# Fitting an antibody Fv to an HMA domain

This site asks one binder to satisfy several kinds of chemistry at once. Exposed aromatic rings need cover, a helix carries both positive and negative charges, and an acidic loop and the adjoining strand offer backbone groups for hydrogen bonding. The target is an HMA domain-containing protein from the Terrabacteria group. All structures and binding effects described here are inferred by computation, not observed in experiments.

Target sequence: MTRTYIVEGMKNERAVRRIERALFRIDDISYEINFEQSTVIVFFSKMVDDDKVISAISRAGYRAMRL

Starting Fv: VH: QVQLVQSGAEVKKPGSSVKVSCKASGGTLSNRIVSWVRQAPGQGLEWMGRIAPRAGLANYAQKFQGRVTITADESTSTAYMELSSLRSEDTAVYYCASVDLSNPRLKNALDIWGQGTMVTVSS VL: DIQMTQSPSSLSASVGDRVTITCRASQGISSFLAWYQQKPGKAPKLLIYDASSLQTGVPSRFSGSGSGTDFTFTISSLQPEDIATYYCQQTKNRRLTFGGGTKVEIK

Predicted structure:
């Protein structure tokens, strides 16, 4: 199952690093961070858990919204 | 094409440490996750741990927690694996391997591999 | 940690034979499974990712199937150059684990 998120405030390399730190700690996914499009793509190994991804990005200081 | 080039073979005494390097050529490690995998003579593949160089975070197999440290230097596109308190059972070929985060369809599969580094631990 | 049970540990087959290797995960891994080929003295090479997706440049005689806990790797017509050890790997969680490997030989 694949989800794409728009991430507000991902405007520099520091933001990308902080978002990756949050995603790297999540089990059961693979991810792509696309700085130019301000998107994160997540593949889930089980049922989609949008809240887990959105909450992790929020704790890193950024707002994510499901496309 | 990105290639992973590892440091040369090493002979070590029990109780010492070894640090193996893995350098990306033809690209960077910033958008990759680098794993370390070892193979004792005549044995299977054993995953040791991995690092996300851009995030600066690593995680390890339970068996190696406390003995292995995996680091990376983005400026030189080089990952490192250090294994401490070496025993004869640590004699193996050590591989680095990575997944390209620009292709999440890989679902964490290791798409490129270094050539391997033989580490021999003997008294 | 997720255990991967691969079988058989070795097999011998004739050129042209269909070869089947299985992997079983100790818990569900969806399609987060890779297959690797390793020839003697060489680094492993990725053949299949996402359980069934063929890596670029890999011959179409190689295939993978399965989801959940039970996975199959198939060589539809064994060639002499396919002599190798094959490994499955679960890629579901952050502690990636390999199966024990299957050594494939020609009779």
């Amino acid at each position: 199952m694949t989800r794409t998120y728009i991430v507000e405030g991902m405007k520099n390399e520091r933001a990308v690093r902080r978002i990756e730190r949050a995603l790297f700690r999540i089990d059961d996914i693979s991810y792509e961070i696309n700085f130019e499009q301000s998107t994160v793509i997540v593949f889930f190994s089980k049922m989609v858990d949008d809240d887990k991804v959105i909450s992790a990005i929020s704790r890193a200081g950024y707002r994510a919204m499901r496309l | 094409q990105v290639q992973l080039v590892q440091s040369g073979a090493e002979v070590k005494k029990p109780g010492s440490s070894v640090k193996v390097s893995c350098k990306a050529s033809g690209g960077t490690l910033s958008n990759r996750i680098v794993s370390w995998v070892r193979q004792a003579p005549g044995q299977g593949l054993e995953w040791m741990g991995r690092i996300a160089p851009r995030a600066g975070l690593a995680n390890y197999a339970q068996k190696f927690q406390g003995r292995v440290t995996i680091t990376a230097d983005e400026s030189t596109s080089t990952a490192y694996m250090e294994l401490s308190s070496l025993r004869s059972e640590d004699t193996a070929v050590y591989y680095c391997a990575s997944v390209d985060l620009s292709n999440p369809r890989l679902k964490n599969a290791l798409d490129i591999w270094g050539q391997g580094t033989m580490v021999t631990v003997s008294s | 940690d997720i255990q991967m049970t691969q079988s058989p540990s070795s097999l011998s087959a004739s050129v042209g034979d269909r070869v089947t290797i299985t992997c079983r995960a100790s818990q569900g891994i969806s399609s987060f499974l890779a297959w690797y080929q390793q020839k003697p003295g060489k680094a492993p090479k990725l053949l299949i990712y996402d359980a069934s997706s063929l890596q670029t440049g890999v011959p179409s005689r190689f295939s993978g199937s399965g989801s959940g806990t039970d996975f199959t790797f198939t060589i539809s017509s064994l060639q002499p150059e396919d002599i190798a050890t094959y490994y499955c790997q679960q890629t579901k969680n952050r502690r990636l684990t390999f199966g024990g490997g299957t050594k494939v030989e020609i009779k």

Numbering runs sequentially along each chain, without an antibody numbering scheme. Binder residues carry VH or VL, and residues without a chain label belong to the target. Each candidate is built on and compared with the baseline, the best design so far.

## 1. VH A55->Y + VH N108->Y

The result is a large predicted loss, with no reliable model of the complex. In the baseline, VH A55 in CDR-H2 lies against helix residues E20 and R21, while VH N108 in CDR-H3 hydrogen-bonds to the I29 backbone. Tyrosine may be too bulky for either spot.

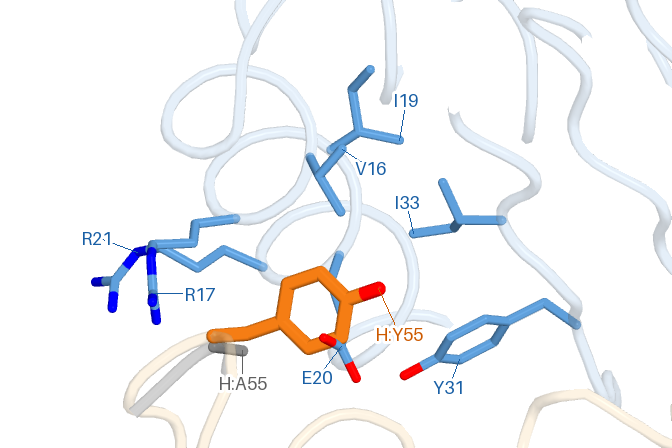
VH A55->Y overlaid on the baseline pose near E20 and R21, with the old side chain gray, the new one orange and target residues blue. Throughout, dashed lines are the polar contacts of just the one model drawn; a bond that most other predictions lack is treated as absent in the text.

## 2. VH R54->S + VH L57->Q + VH A58->Y

These CDR-H2 mutations give a large predicted loss, and the binding pose is uncertain. Serine cannot replace the salt bridge from VH R54 to E20, and glutamine puts a polar group where VH L57 covers R21, F24 and R25. The tyrosine adds bulk where VH A58 only grazes F24.

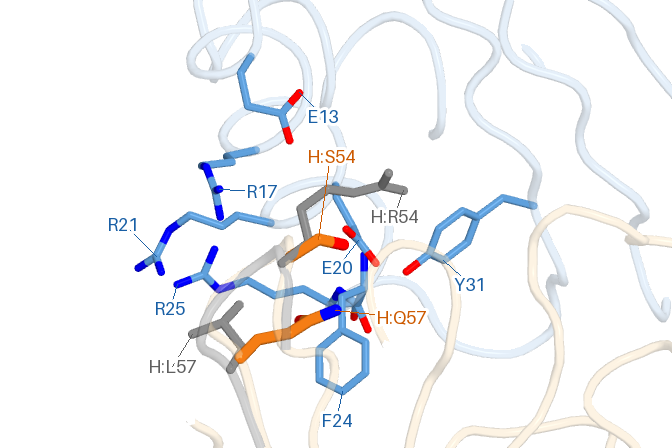
VH R54->S + VH L57->Q overlaid on the baseline pose beside E20, R21, F24 and R25.

## 3. VH L57->A + VL S53->K + VL R94->N

This combination brings a predicted gain and becomes the baseline. VH A57 still touches R21 and F24 but no longer reaches R25. In CDR-L3, VL N94 gives up the arginine's contacts with F24 and R25, hydrogen-bonds to the I26 backbone and keeps its main-chain bond to D27. Less crowding and less positive charge near R25 may help, although no mutation is tested alone. VL position 53 makes no lasting contact before or after.

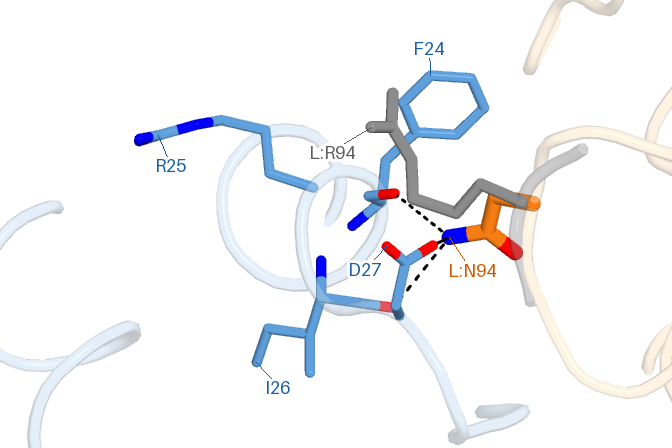
VL R94->N next to F24, R25, I26 and D27.

## 4. VH A58->S + VH P104->S

A large predicted loss follows. VH S58 remains peripheral, while VH S104 keeps the proline's contacts with S30 and F43, adds packing on Y31 and hydrogen-bonds to E32. However, VH K107 loses its contacts with D28 and I29. Proline's rigidity may matter more to CDR-H3 than the extra hydrogen bond.

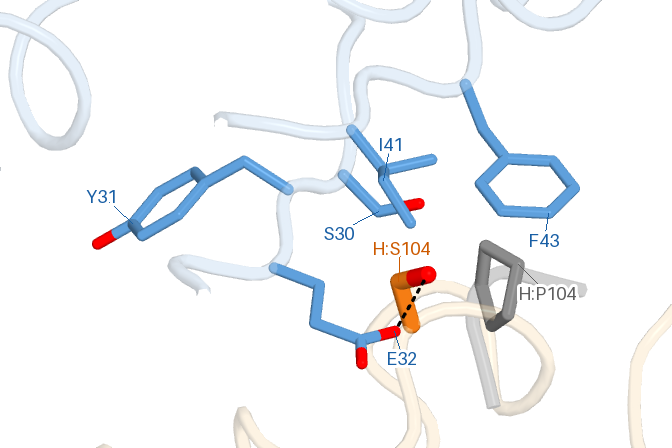
VH P104->S beside S30, Y31, E32 and F43.

## 5. VH A57->L + VH L101->F + VH S102->D

The predicted loss is large, and no dependable pose emerges. Leucine at VH 57 is compatible with the starting complex, so suspicion falls more on CDR-H3. Phenylalanine enlarges the side chain that meets Y31, and aspartate brings a negative charge near E32.

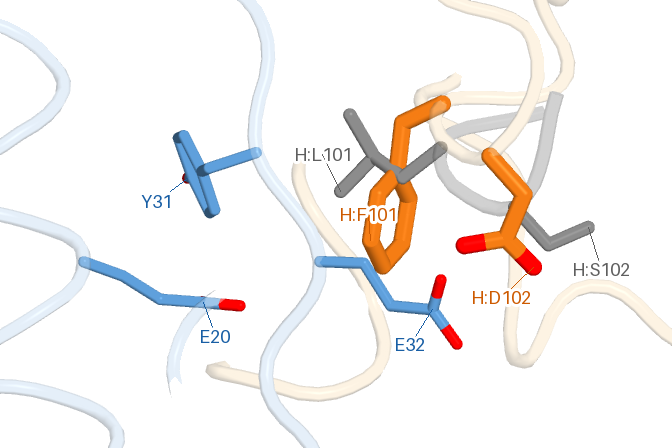
VH L101->F + VH S102->D with E20, Y31 and E32.

## 6. VH A58->W + VH L101->M

This pair gives a predicted loss. VH M101 rests on Y31 as leucine does, and VH W58 only skims F24 and R25 despite its size. A few contacts appear elsewhere, so the interface offers no clear explanation.

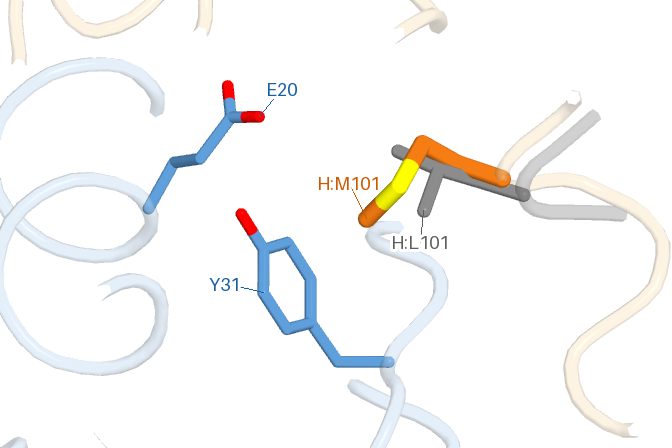
VH L101->M near E20 and Y31.

## 7. VH L101->K + VH S102->N + VH K107->F

Here the outcome is a predicted loss. VH K101 keeps the Y31 contact and adds a salt bridge to E20, while VH N102 stays marginal to E32. VH F107 spreads onto F43, F44 and S45 but cannot make the lysine's hydrogen bond to the I29 backbone, and VL F32 loses contact with F43. Broader packing may be a poor trade for that polar bond.

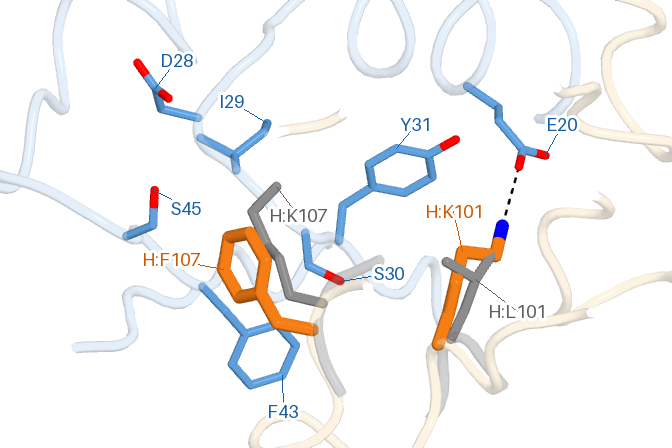
VH L101->K + VH K107->F among E20, Y31, I29, S30 and F43.

## 8. VH A52->N + VH L101->W

The candidate shows a large predicted loss and cannot be placed on the target with confidence. VH A52 lies against F24 in the baseline, where a larger, polar amide may fit badly. Tryptophan may likewise overfill the space beside Y31.

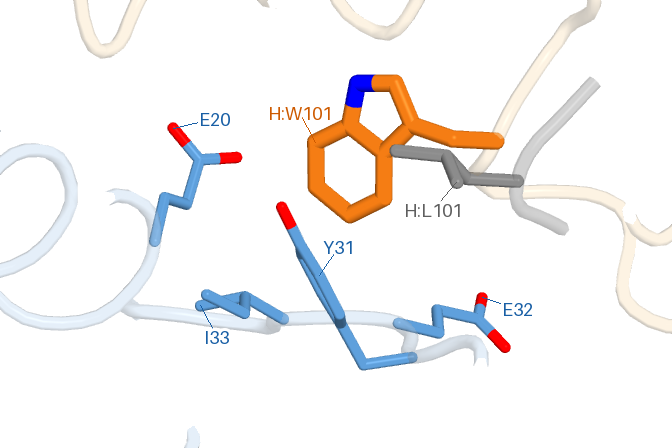
VH L101->W with E20, Y31, E32 and I33.

## 9. VH A55->G + VH L101->Y + VH S102->N

Together these produce a large predicted loss, leaving the pose unresolved. Glycine removes the methyl group that sits against E20 and R21 and may loosen CDR-H2. The result cannot separate that effect from the new ring near Y31 or the amide near E32.

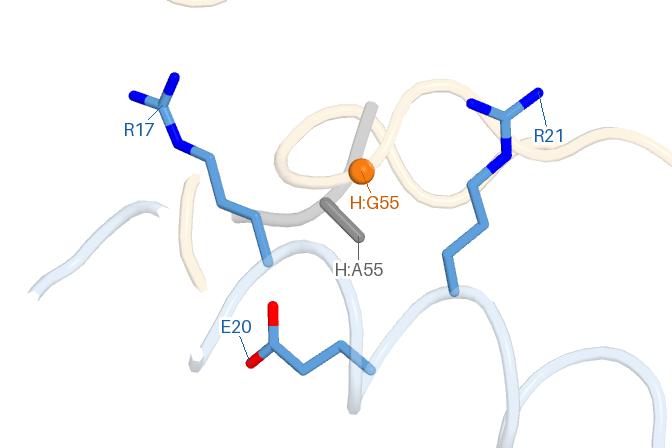
VH A55->G beside R17, E20 and R21.

## 10. VH R50->K + VH I51->F + VH A57->G

This set causes a large predicted loss, without a trustworthy pose. All three CDR-H2 positions border F24, though VH I51 hardly reaches it. Lysine lacks arginine's flat guanidinium group, glycine removes a packing methyl, and phenylalanine may distort the loop's base, so the surface cradling F24 is probably disturbed.

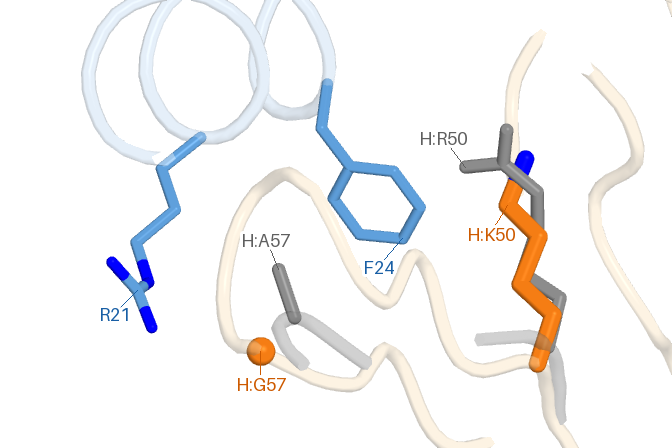
VH R50->K + VH A57->G overlaid on the baseline pose around R21 and F24.

## 11. VH N59->D + VH K107->R

The pair yields a predicted gain and is carried forward as the baseline. Where asparagine only brushes F24, VH D59 packs against it and forms a salt bridge with R25. VH R107 trades the lysine's I29 backbone bond for hydrogen bonds to the D28 and F43 backbones and to S30 and S45. Its guanidinium group can serve several acceptors at once, which plausibly suits this polar patch. VH R50 and VH A58 also gain hydrogen bonds to the F24 backbone and R25, respectively. Either mutation, or both, could be responsible.

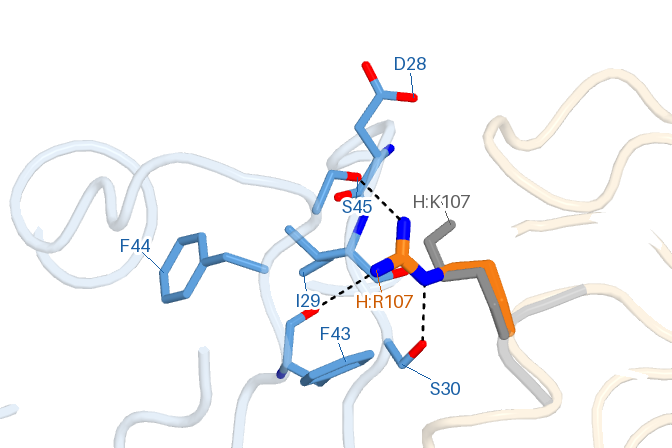
VH K107->R among D28, S30, F43 and S45.

## 12. VH D59->E + VH L101->I

These conservative swaps incur a large predicted loss. VH E59 still covers F24 but loses the R25 salt bridge, suggesting that reach matters as well as charge. VH I101 stays on Y31, yet VH P104 and VH R107 both lose hydrogen bonds to S30. Isoleucine's branching near the backbone may shift CDR-H3.

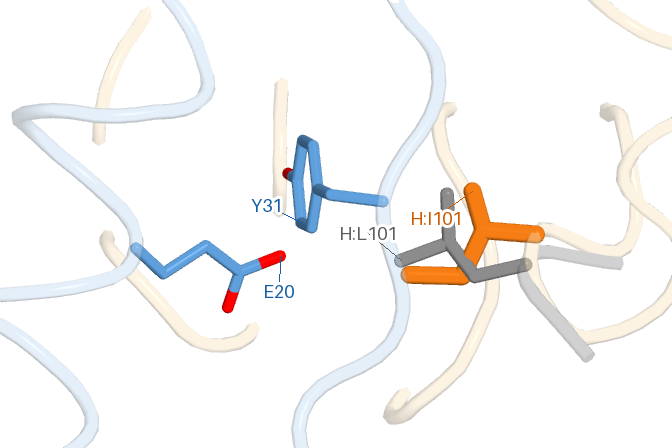
VH L101->I near E20 and Y31.

## 13. VH R50->H + VH D59->N + VL N93->V

A large predicted loss accompanies this trio. VH H50 touches F24 without the arginine's bond to its backbone, and neutral VH N59 forfeits the R25 salt bridge. VL V93 adds packing on D27, but VH R107 loses its bonds to D28, S30 and F43. Both polar anchors appear weakened.

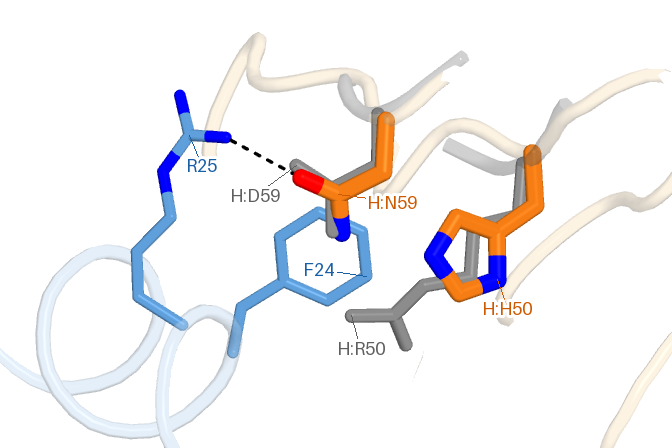
VH R50->H + VH D59->N beside F24 and R25.

## 14. VH L101->F + VL N94->D

The model returns a large predicted loss and no convincing pose. In the baseline, VL N94 hydrogen-bonds to D27 and the I26 backbone. Aspartate lacks the amide donor and would face a like charge on D27. The bulkier ring beside Y31 may also contribute.

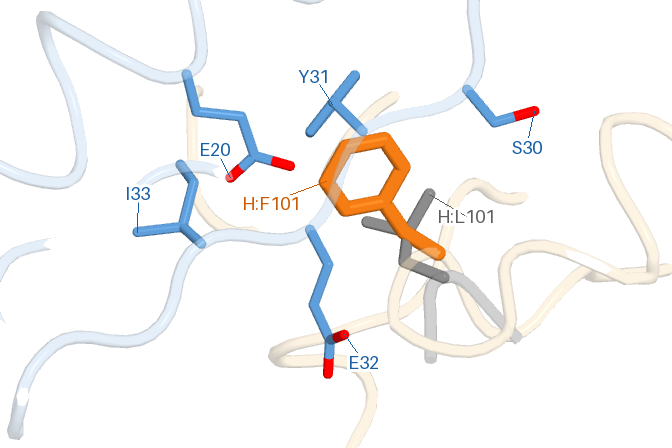
VH L101->F overlaid on the baseline pose near E20, S30, Y31 and E32.

## 15. VH L101->I + VL N94->Y

This candidate registers a large predicted loss. VL Y94 leans on R25 and D27 but makes none of the asparagine's hydrogen bonds. VH I101 keeps Y31 and gains a main-chain bond to S30, while VH P104 loses its own. That loss also occurs in candidate 12, supporting the idea that isoleucine repositions the loop.

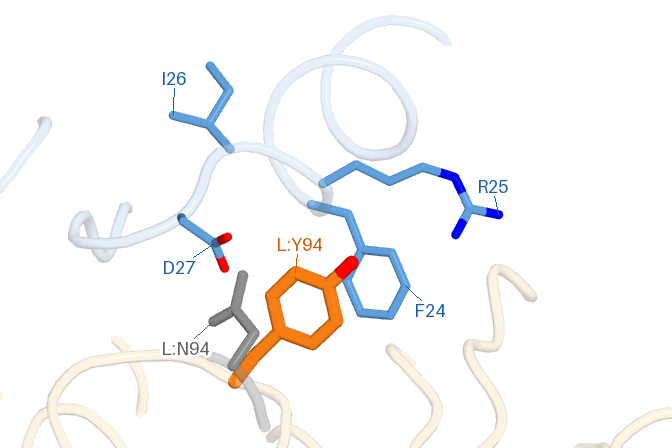
VL N94->Y next to R25, I26 and D27.

## 16. VH S102->N + VH R107->F + VL F32->W

The three amount to a predicted loss. VH F107 packs widely, from D28 to S30 and from F43 to S45, but drops all the arginine's hydrogen bonds. In CDR-L1, VL W32 retains the contacts with F43 and S45 and adds a bond to the S45 backbone. VH N102 still scarcely meets E32. As in candidate 7, a ring seems a poor substitute for a donor at VH 107.

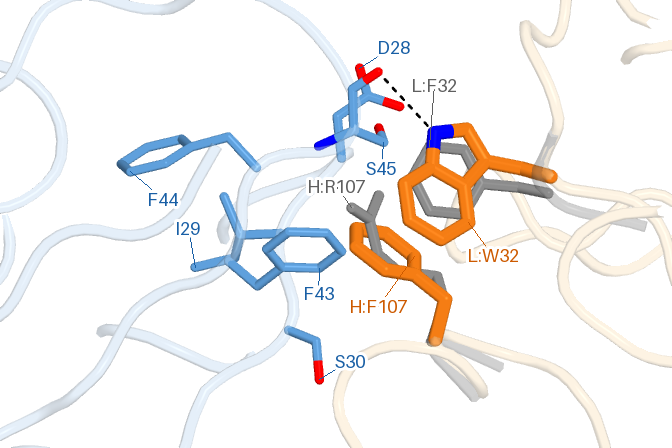
VH R107->F + VL F32->W among D28, S30, F43 and S45.

## 17. VH R50->H + VL N93->Q + VL N94->S

The outcome is a large predicted loss, with the complex poorly defined. Histidine and serine may be too short to preserve the bonds from VH R50 to F24 and from VL N94 to I26 and D27. VL N93 has little contact with the target, making its replacement a less obvious cause.

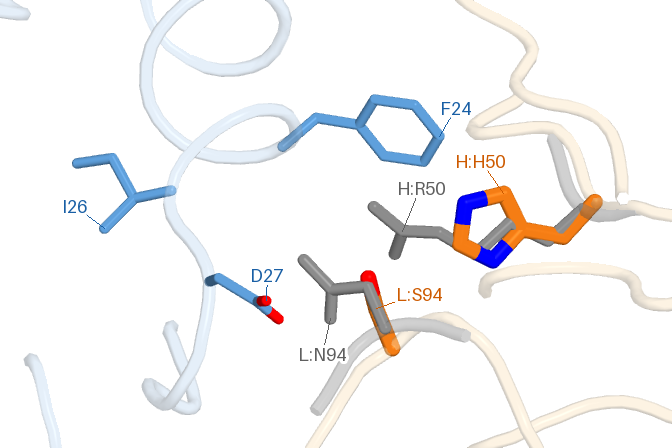
VH R50->H + VL N94->S overlaid on the baseline pose near F24, I26 and D27.

## What this target wants

The best design is candidate 11, which carries VH L57->A + VH N59->D + VH K107->R + VL S53->K + VL R94->N. It shows a large predicted gain over the start and has a confidently modelled interface.

Final Fv: VH: QVQLVQSGAEVKKPGSSVKVSCKASGGTLSNRIVSWVRQAPGQGLEWMGRIAPRAGAADYAQKFQGRVTITADESTSTAYMELSSLRSEDTAVYYCASVDLSNPRLRNALDIWGQGTMVTVSS VL: DIQMTQSPSSLSASVGDRVTITCRASQGISSFLAWYQQKPGKAPKLLIYDASKLQTGVPSRFSGSGSGTDFTFTISSLQPEDIATYYCQQTKNNRLTFGGGTKVEIK

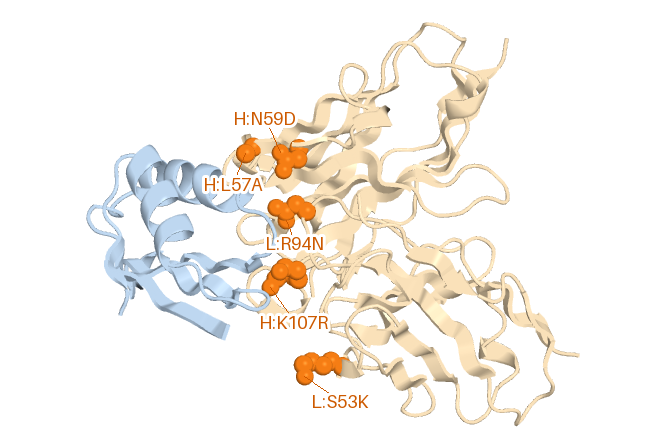
The final complex, with the target pale blue, the binder pale orange and side chains that differ from the start as orange spheres.

On the helix, the predictions favor enclosing F24 with VH I33, VH R50 and small side chains at VH 52 and VH 57, with alanine at VH 55 against E20 and R21. Complementary charges flank this patch: VH R54 pairs with E20, and the short acid VH D59 with R25.

Along the loop and strands, they favor hydrogen-bond donors: VL N94 for I26 and D27, and VH R107 for D28, S30, F43 and S45. VL K92 pairs with D28, VH P104 and VL F32 cover F43, and VH L101 meets Y31. Every candidate replacing that leucine shows a predicted loss, though always alongside other mutations.

The predictions argue against bulky rings in CDR-H2, aromatic replacements for polar anchors, and added acids near D27 or E32. Because every candidate combines mutations, these preferences remain inferences about individual positions.